User: The target is a nucleotide-binding universal stress protein of the UspA family, from Bacillaceae.

Target sequence: MIVVPIDGSNHSLNALEYAVKAAESFREKILLVNVQQVKDRNFYIDSPKMKPSDKVLEKEGETALQKAVDFLESKVEYDTKIRIGVPSIEIANEARDQNASAIIMGSRGNGPVVSQILGSVSYGVLHLSSCPVTIVPGRE

Starting minibinder sequence: GEEELRARLLEIGLEMAKELTPSEFRQFAAAYKEKAEERGASREDRITIEILEFLEREIERAEQ

Predicted complex (target, then binder):
């Protein structure tokens, strides 16, 4: 099983495109994983005052996965999973729980492309994972 | 060089601080330290831990 984290971004969809080729070649399933954070709505950034319900988080996760599910259609066998928590921790934990053969994910930049090629989630997954991790760079 | 590595790791840590709540940031820092201990912390791990601890202190100061 190949774990593919999906956050709805084009970076994650580019990584999924590569993962389909790998899954076909190795005859493996894809597990699409979205992680929902319990985000605070407070002005001071870290205040757990307003927590969305699990139903809301699951619906947001389904929405984030929609483009990936549409892309996959029947190209490969796949499942979906929505987790709640810190993205890098939850991705690494899901891959461990599934005894995944690999995690395939996109890189993510913040600011100028020259200054940051590897995002916080991909950095965390690389250092927390117990299985091979493939980082698929963004196009352009 | 080490200056370039430290700068890049700081950029990643600052991105985490923007994306994570303070509680979530502390969870990540704890998980990172635990994993680094399991594998034997490298030089990069030590620098990353220093940056995570620095950012944890800055986040705590901002909460007050």
């Amino acid at each position: 099983m190949i774990v593919v984290p999906i956050d709805g971004s084009n970076h994650s969809l580019n990584a999924l495109e590569y993962a389909v080729k790998a899954a076909e070649s190795f005859r493996e399933k894809i597990l699409l994983v979205n992680v929902q954070q319990v985000k605070d709505r407070n002005f001071y950034i870290d205040s757990p005052k307003m927590k969305p319900s699990d139903k809301v988080l699951e619906k947001e996760g389904e929405t984030a996965l929609q483009k990936a599910v549409d892309f996959l259609e029947s190209k490969v066998e796949y499942d979906t999973k929505i987790r709640i928590g810190v993205p890098s921790i939850e991705i690494a934990n899901e891959a461990r729980d599934q005894n995944a053969s690999a995690i395939i994910m996109g890189s993510r930049g913040n600011g100028p492309v020259v200054s940051q090629i590897l995002g916080s989630v991909s950095y965390g997954v690389l250092h927390l994972s117990s299985c091979p991790v493939t980082i698929v760079p963004g196009r352009e | 060089g080490e200056e370039e590595l430290r700068a890049r790791l700081l950029e990643i840590g600052l991105e985490m601080a923007k994306e994570l709540t303070p509680s979530e940031f502390r969870q990540f820092a704890a998980a990172y330290k635990e994993k680094a201990e399991e594998r034997g912390a490298s030089r990069e791990d030590r620098i990353t831990i220093e940056i995570l601890e620095f950012l944890e202190r800055e986040i705590e100061r901002a909460e007050q």

Model: All structures and binding outcomes here are computed predictions, and none comes from an experiment.

User: The first mutant is Y32L, in the binder's second helix, where the tyrosine packs on target Y123 and H127. What happens?

Model: Computed binding goes down. Leucine keeps H127 but misses Y123, and binder I12 and E15 stop packing on target S120. Spanning both rings probably takes the larger aromatic side chain.

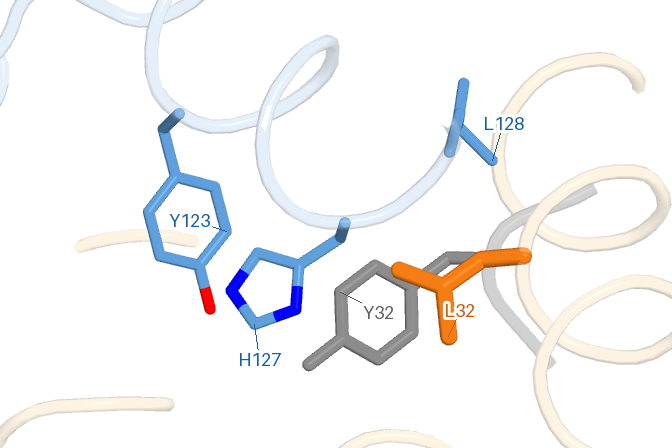
Y32L near target Y123, H127 and L128, with the old side chain gray, the new one orange and target residues blue. Throughout, dashed lines are the polar contacts of just the one model drawn; the text counts only contacts that most of the models share.

User: What about R8F with E11R, in helix 1? Both original residues graze target Q116, and R8 also brushes I117.

Model: Predicted affinity is higher, making this the running best. F8 packs on target Y123, while R11 only grazes Q116. The aromatic contact is a plausible cause, though the swaps are not separated.

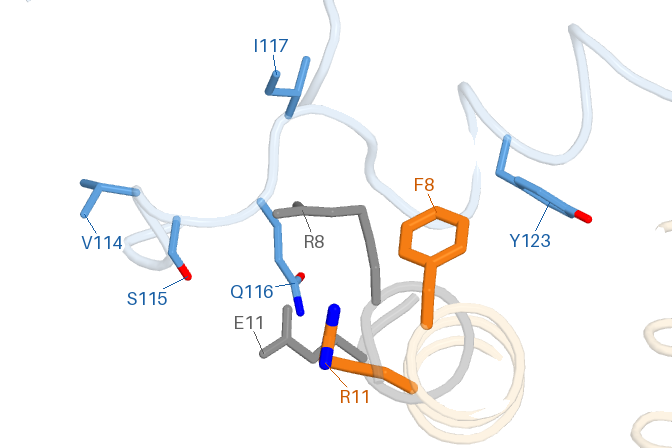
R8F and E11R beside target V114 to I117 and Y123.

User: Next come E37A in helix 2 and F54A in helix 3. Neither residue steadily touches the target.

Model: The pair is predicted to be beneficial and is carried forward. The alanines make no steady contact either, but binder F8 now also packs on target L118. Any effect is presumably indirect.

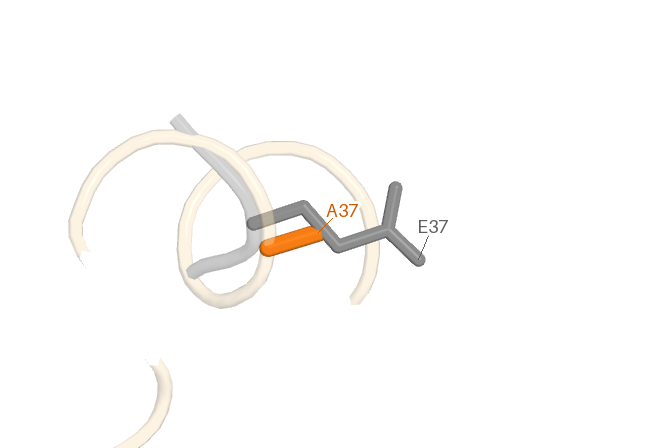
E37A, with no target residue close enough to draw.

User: And L9F with E24D? L9 packs on target Y123, while E24, in helix 2, hydrogen-bonds to target Q37 and packs on V86.

Model: This mutant scores far below the running best. F9 still meets Y123, and D24 keeps V86 without the hydrogen bond. Binder F8 loses both its target contacts, so a second ring may crowd it, although either swap could be responsible.

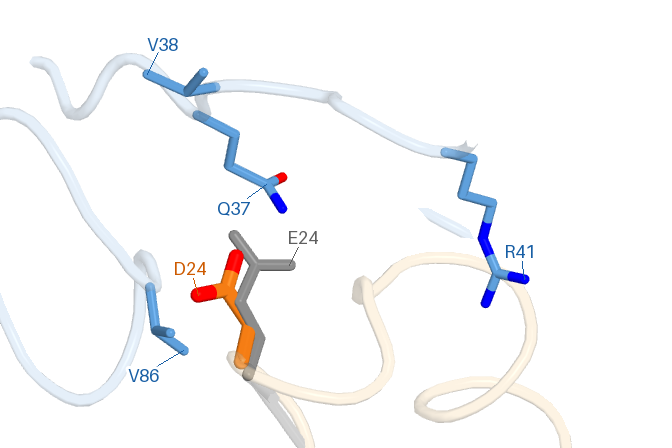
E24D among target Q37, V38, R41 and V86.

User: T48M replaces a helix 3 threonine that hydrogen-bonds to target Y123 and packs against it. How does it fare?

Model: Computed binding goes up, and M48 joins the running best. Methionine only skims Y123, so the contacts do not explain the gain. Its stronger preference for helices might help.

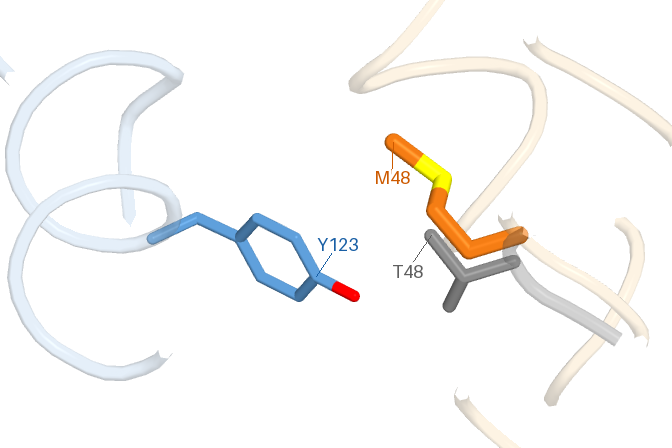
T48M next to target Y123.

User: Now E24L with F28D. E24 contacts target Q37 and V86, and F28, also in helix 2, lies against target G124 and L128.

Model: Predicted affinity is much lower. The mutant has no reliable placement on the target, so its contacts are unknown. Burying a charge against a nonpolar patch is a likely problem, but F28D is not isolated.

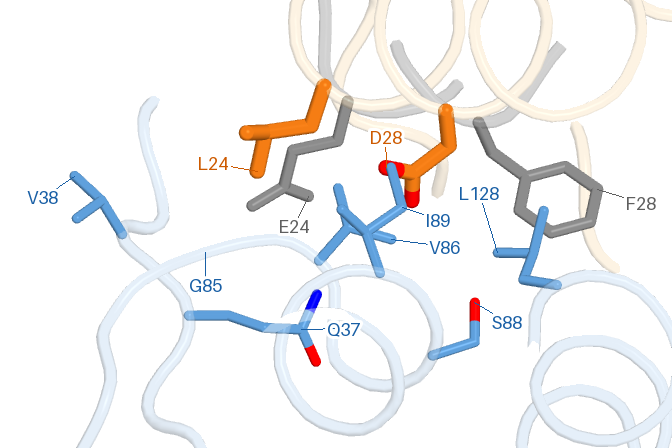
E24L and F28D, overlaid on the earlier design's pose, near target Q37, V38, V86, I89 and L128.

User: What if F28L comes with E19L? F28 covers target G124 and L128. E19, in helix 1, hydrogen-bonds to target S120 and has a backbone hydrogen bond with Q37.

Model: The combination is predicted to be deleterious. L19 keeps only the backbone bond, and L28 packs on target V86 and I89 instead. A ring may cover the flat surface at glycine better, though the lost S120 bond could also matter.

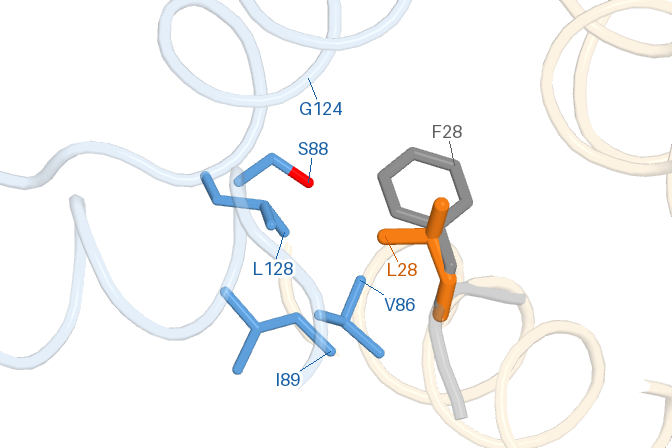
F28L among target V86, S88, I89, G124 and L128.

User: How about E19W alone, replacing that same partner of target Q37 and S120?

Model: Computed binding goes down sharply. Tryptophan makes neither hydrogen bond and hardly reaches Q37. Its bulk probably fits this polar spot poorly.

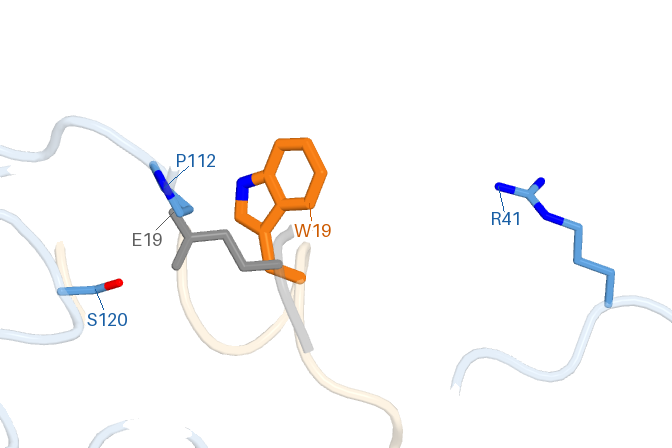
E19W near target R41, P112 and S120.

User: Then E19D, at the same Q37 and S120 contact, with E34R, at a helix 2 position lacking steady target contacts?

Model: The pair is predicted to be neutral and is not kept. D19 has backbone hydrogen bonds with target Q37 and K39, while R34 stays uninvolved. The S120 bond therefore looks dispensable, at least when a small acidic residue remains.

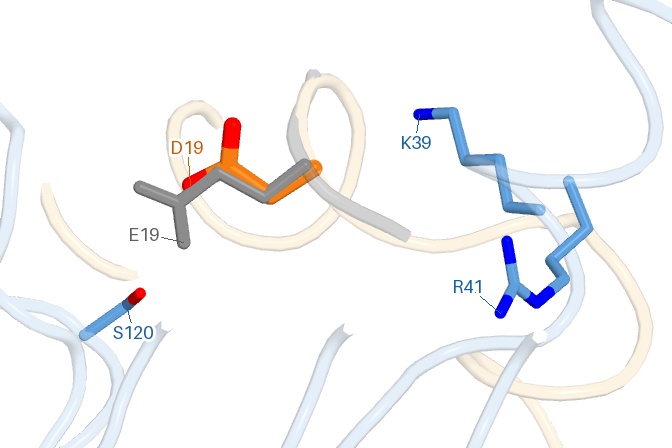
E19D near target K39, R41 and S120.

User: Next is L20Y with K35H. L20, in the loop after helix 1, packs on target V86. K35, in helix 2, packs on target L128 and hydrogen-bonds to S130.

Model: It scores below the running best. Y20 keeps V86, and H35 keeps L128 but trades S130 for the backbone of target H127. Binder E19 also loses its backbone bond with target Q37. Tyrosine's bulk or histidine's shorter reach could be the cause.

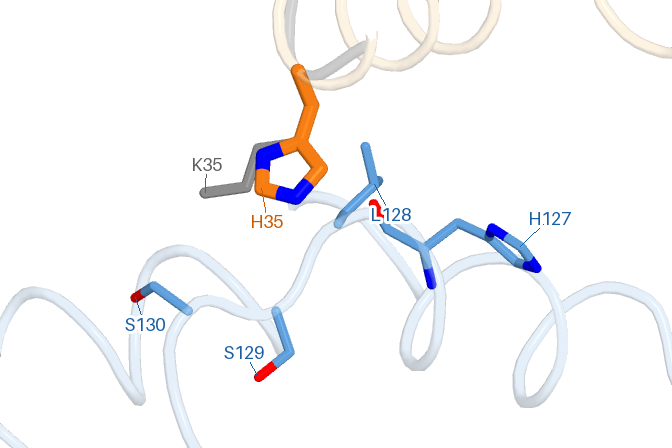
K35H beside target H127, L128, S129 and S130.

User: And L9K with K35R? L9 rests on target Y123, and K35 contacts target L128 and S130.

Model: Predicted affinity is about the same, so the running best stays. K9 hydrogen-bonds to Y123, while R35 bonds to the backbone of target L128 and S129 and packs on L128 and S130. These gains may offset contacts that binder Y32 and E44 lose with Y123.

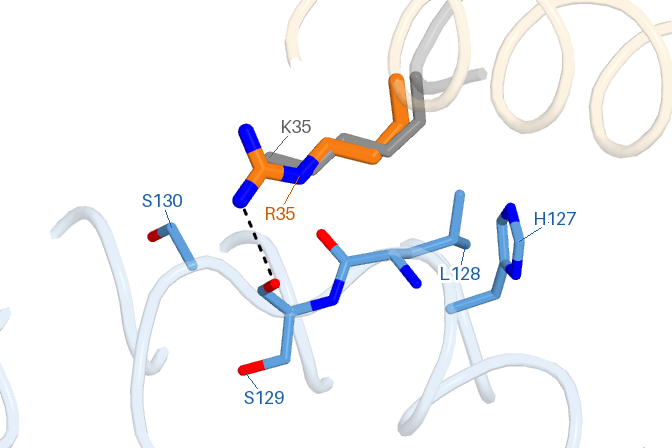
K35R beside target H127, L128, S129 and S130.

User: What does E24A do, removing the side chain that bonds to target Q37 and packs on V86?

Model: Computed binding hardly changes, and the swap is left behind. Alanine just brushes V86, while binder R39 gains a hydrogen bond to target H127. Glutamate seems inessential, which suggests that losing its bond does not by itself explain the D24 and L24 mutants.

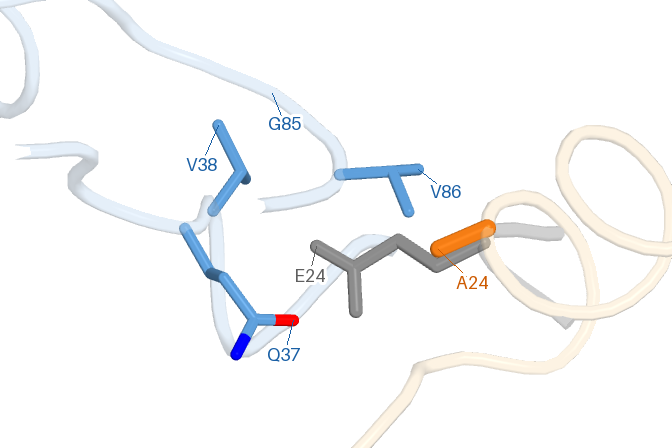
E24A near target Q37, V38, G85 and V86.

User: Now E44D with M48L, both in helix 3. E44 hydrogen-bonds to target Y123 and H127, and M48 skims Y123.

Model: The pair is predicted to be strongly deleterious. L48 packs on Y123, but D44 makes no steady contact, and binder Y32 loses its hydrogen bond and packing with Y123. Aspartate may be too short, or branched leucine may disturb this cluster.

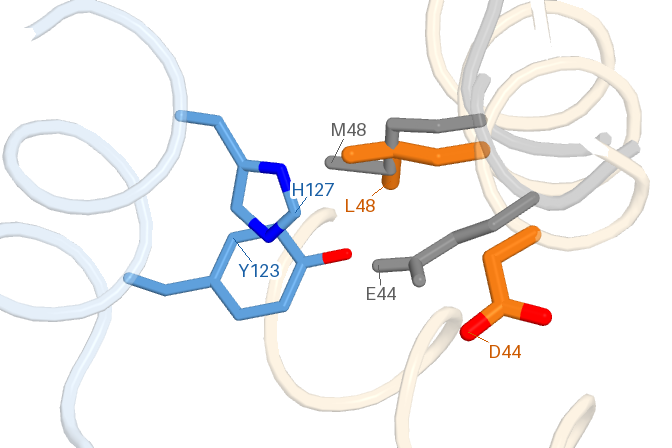
E44D and M48L near target Y123 and H127.

User: What about E24Q with A36K? E24 contacts target Q37 and V86, whereas A36, in helix 2, has no steady partner.

Model: This mutant scores above the running best and replaces it. Q24 keeps both contacts, adds packing on Q37 and bonds to the backbone of target V38, plausibly because an amide can donate hydrogen bonds. K36 packs on target H127 and bonds to it, while binder R39 and E44 each lose a hydrogen bond. Either swap could supply the gain.

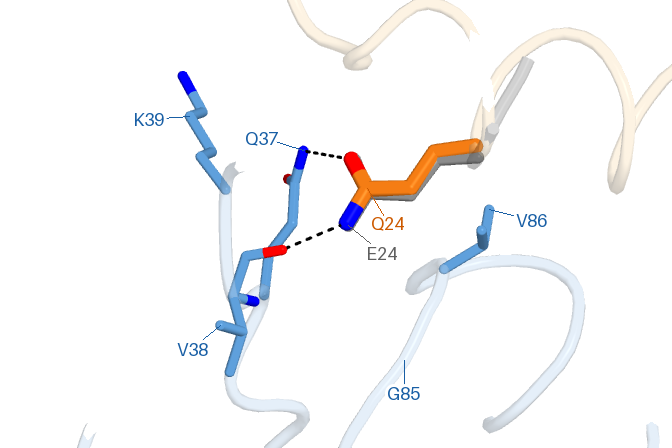
E24Q among target Q37, V38, K39, G85 and V86.

User: M16E changes a helix 1 methionine that packs on target S120. What follows?

Model: Predicted affinity is lower. Glutamate still packs on S120, so the contacts alone give no explanation. Partly burying its charge is probably costly.

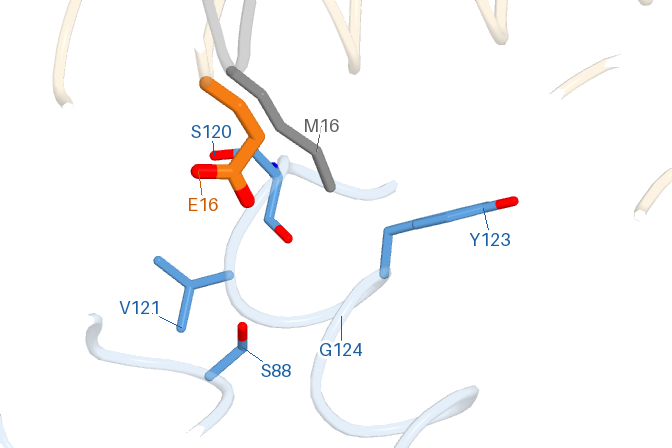
M16E near target S88, S120, V121, Y123 and G124.

User: And E44F, now that E44 only grazes target Y123 and H127?

Model: Computed binding goes down. Phenylalanine finds no steady contact with either ring. As with the D44 mutant, the loss may reflect a preference for a long polar side chain here.

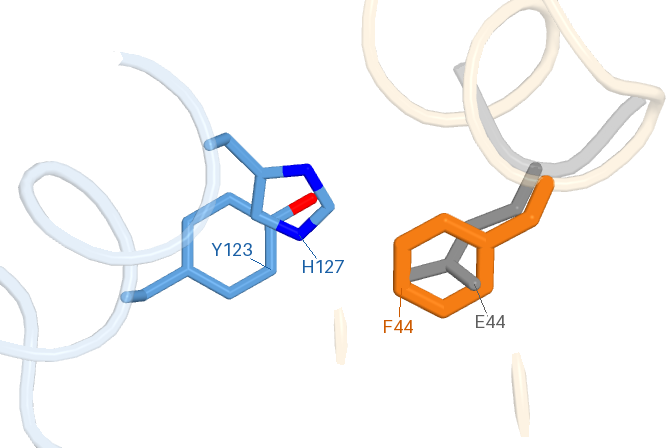
E44F near target Y123 and H127.

User: Which design comes out best overall?

Model: The one carrying R8F, E11R, E24Q, A36K, E37A, T48M and F54A. Its predicted affinity is far higher than the starting design's, and its interface is modelled with confidence.

Final sequence: GEEELRAFLLRIGLEMAKELTPSQFRQFAAAYKEKKAERGASREDRIMIEILEALEREIERAEQ

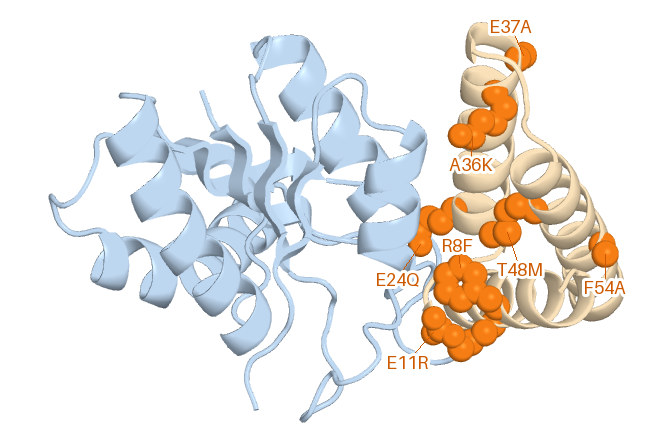
The final complex, with the target pale blue, the binder pale orange and side chains that differ from the start as orange spheres.

User: So what does this target want from a binder?

Model: The predictions favor nonpolar packing along the target helix running from S120 to L128. Binder F8, L9, I12 and M48 surround target Y123, and binder Y32 bonds to it while packing on H127. Binder M16 covers target S120, and F28 covers G124 and L128.

At the edges, they favor polar side chains: a small or medium acid at binder 19, glutamine at 24 facing target Q37 and V38, lysine or arginine at 35 facing target L128 and S130, lysine at 36 facing target H127, and glutamate at 44.

Single swaps argue against leucine at binder 32, tryptophan at 19, glutamate at 16 and phenylalanine at 44. Paired swaps argue, less certainly, against replacing F28, adding a ring at 9 or 20, or putting leucine at 48.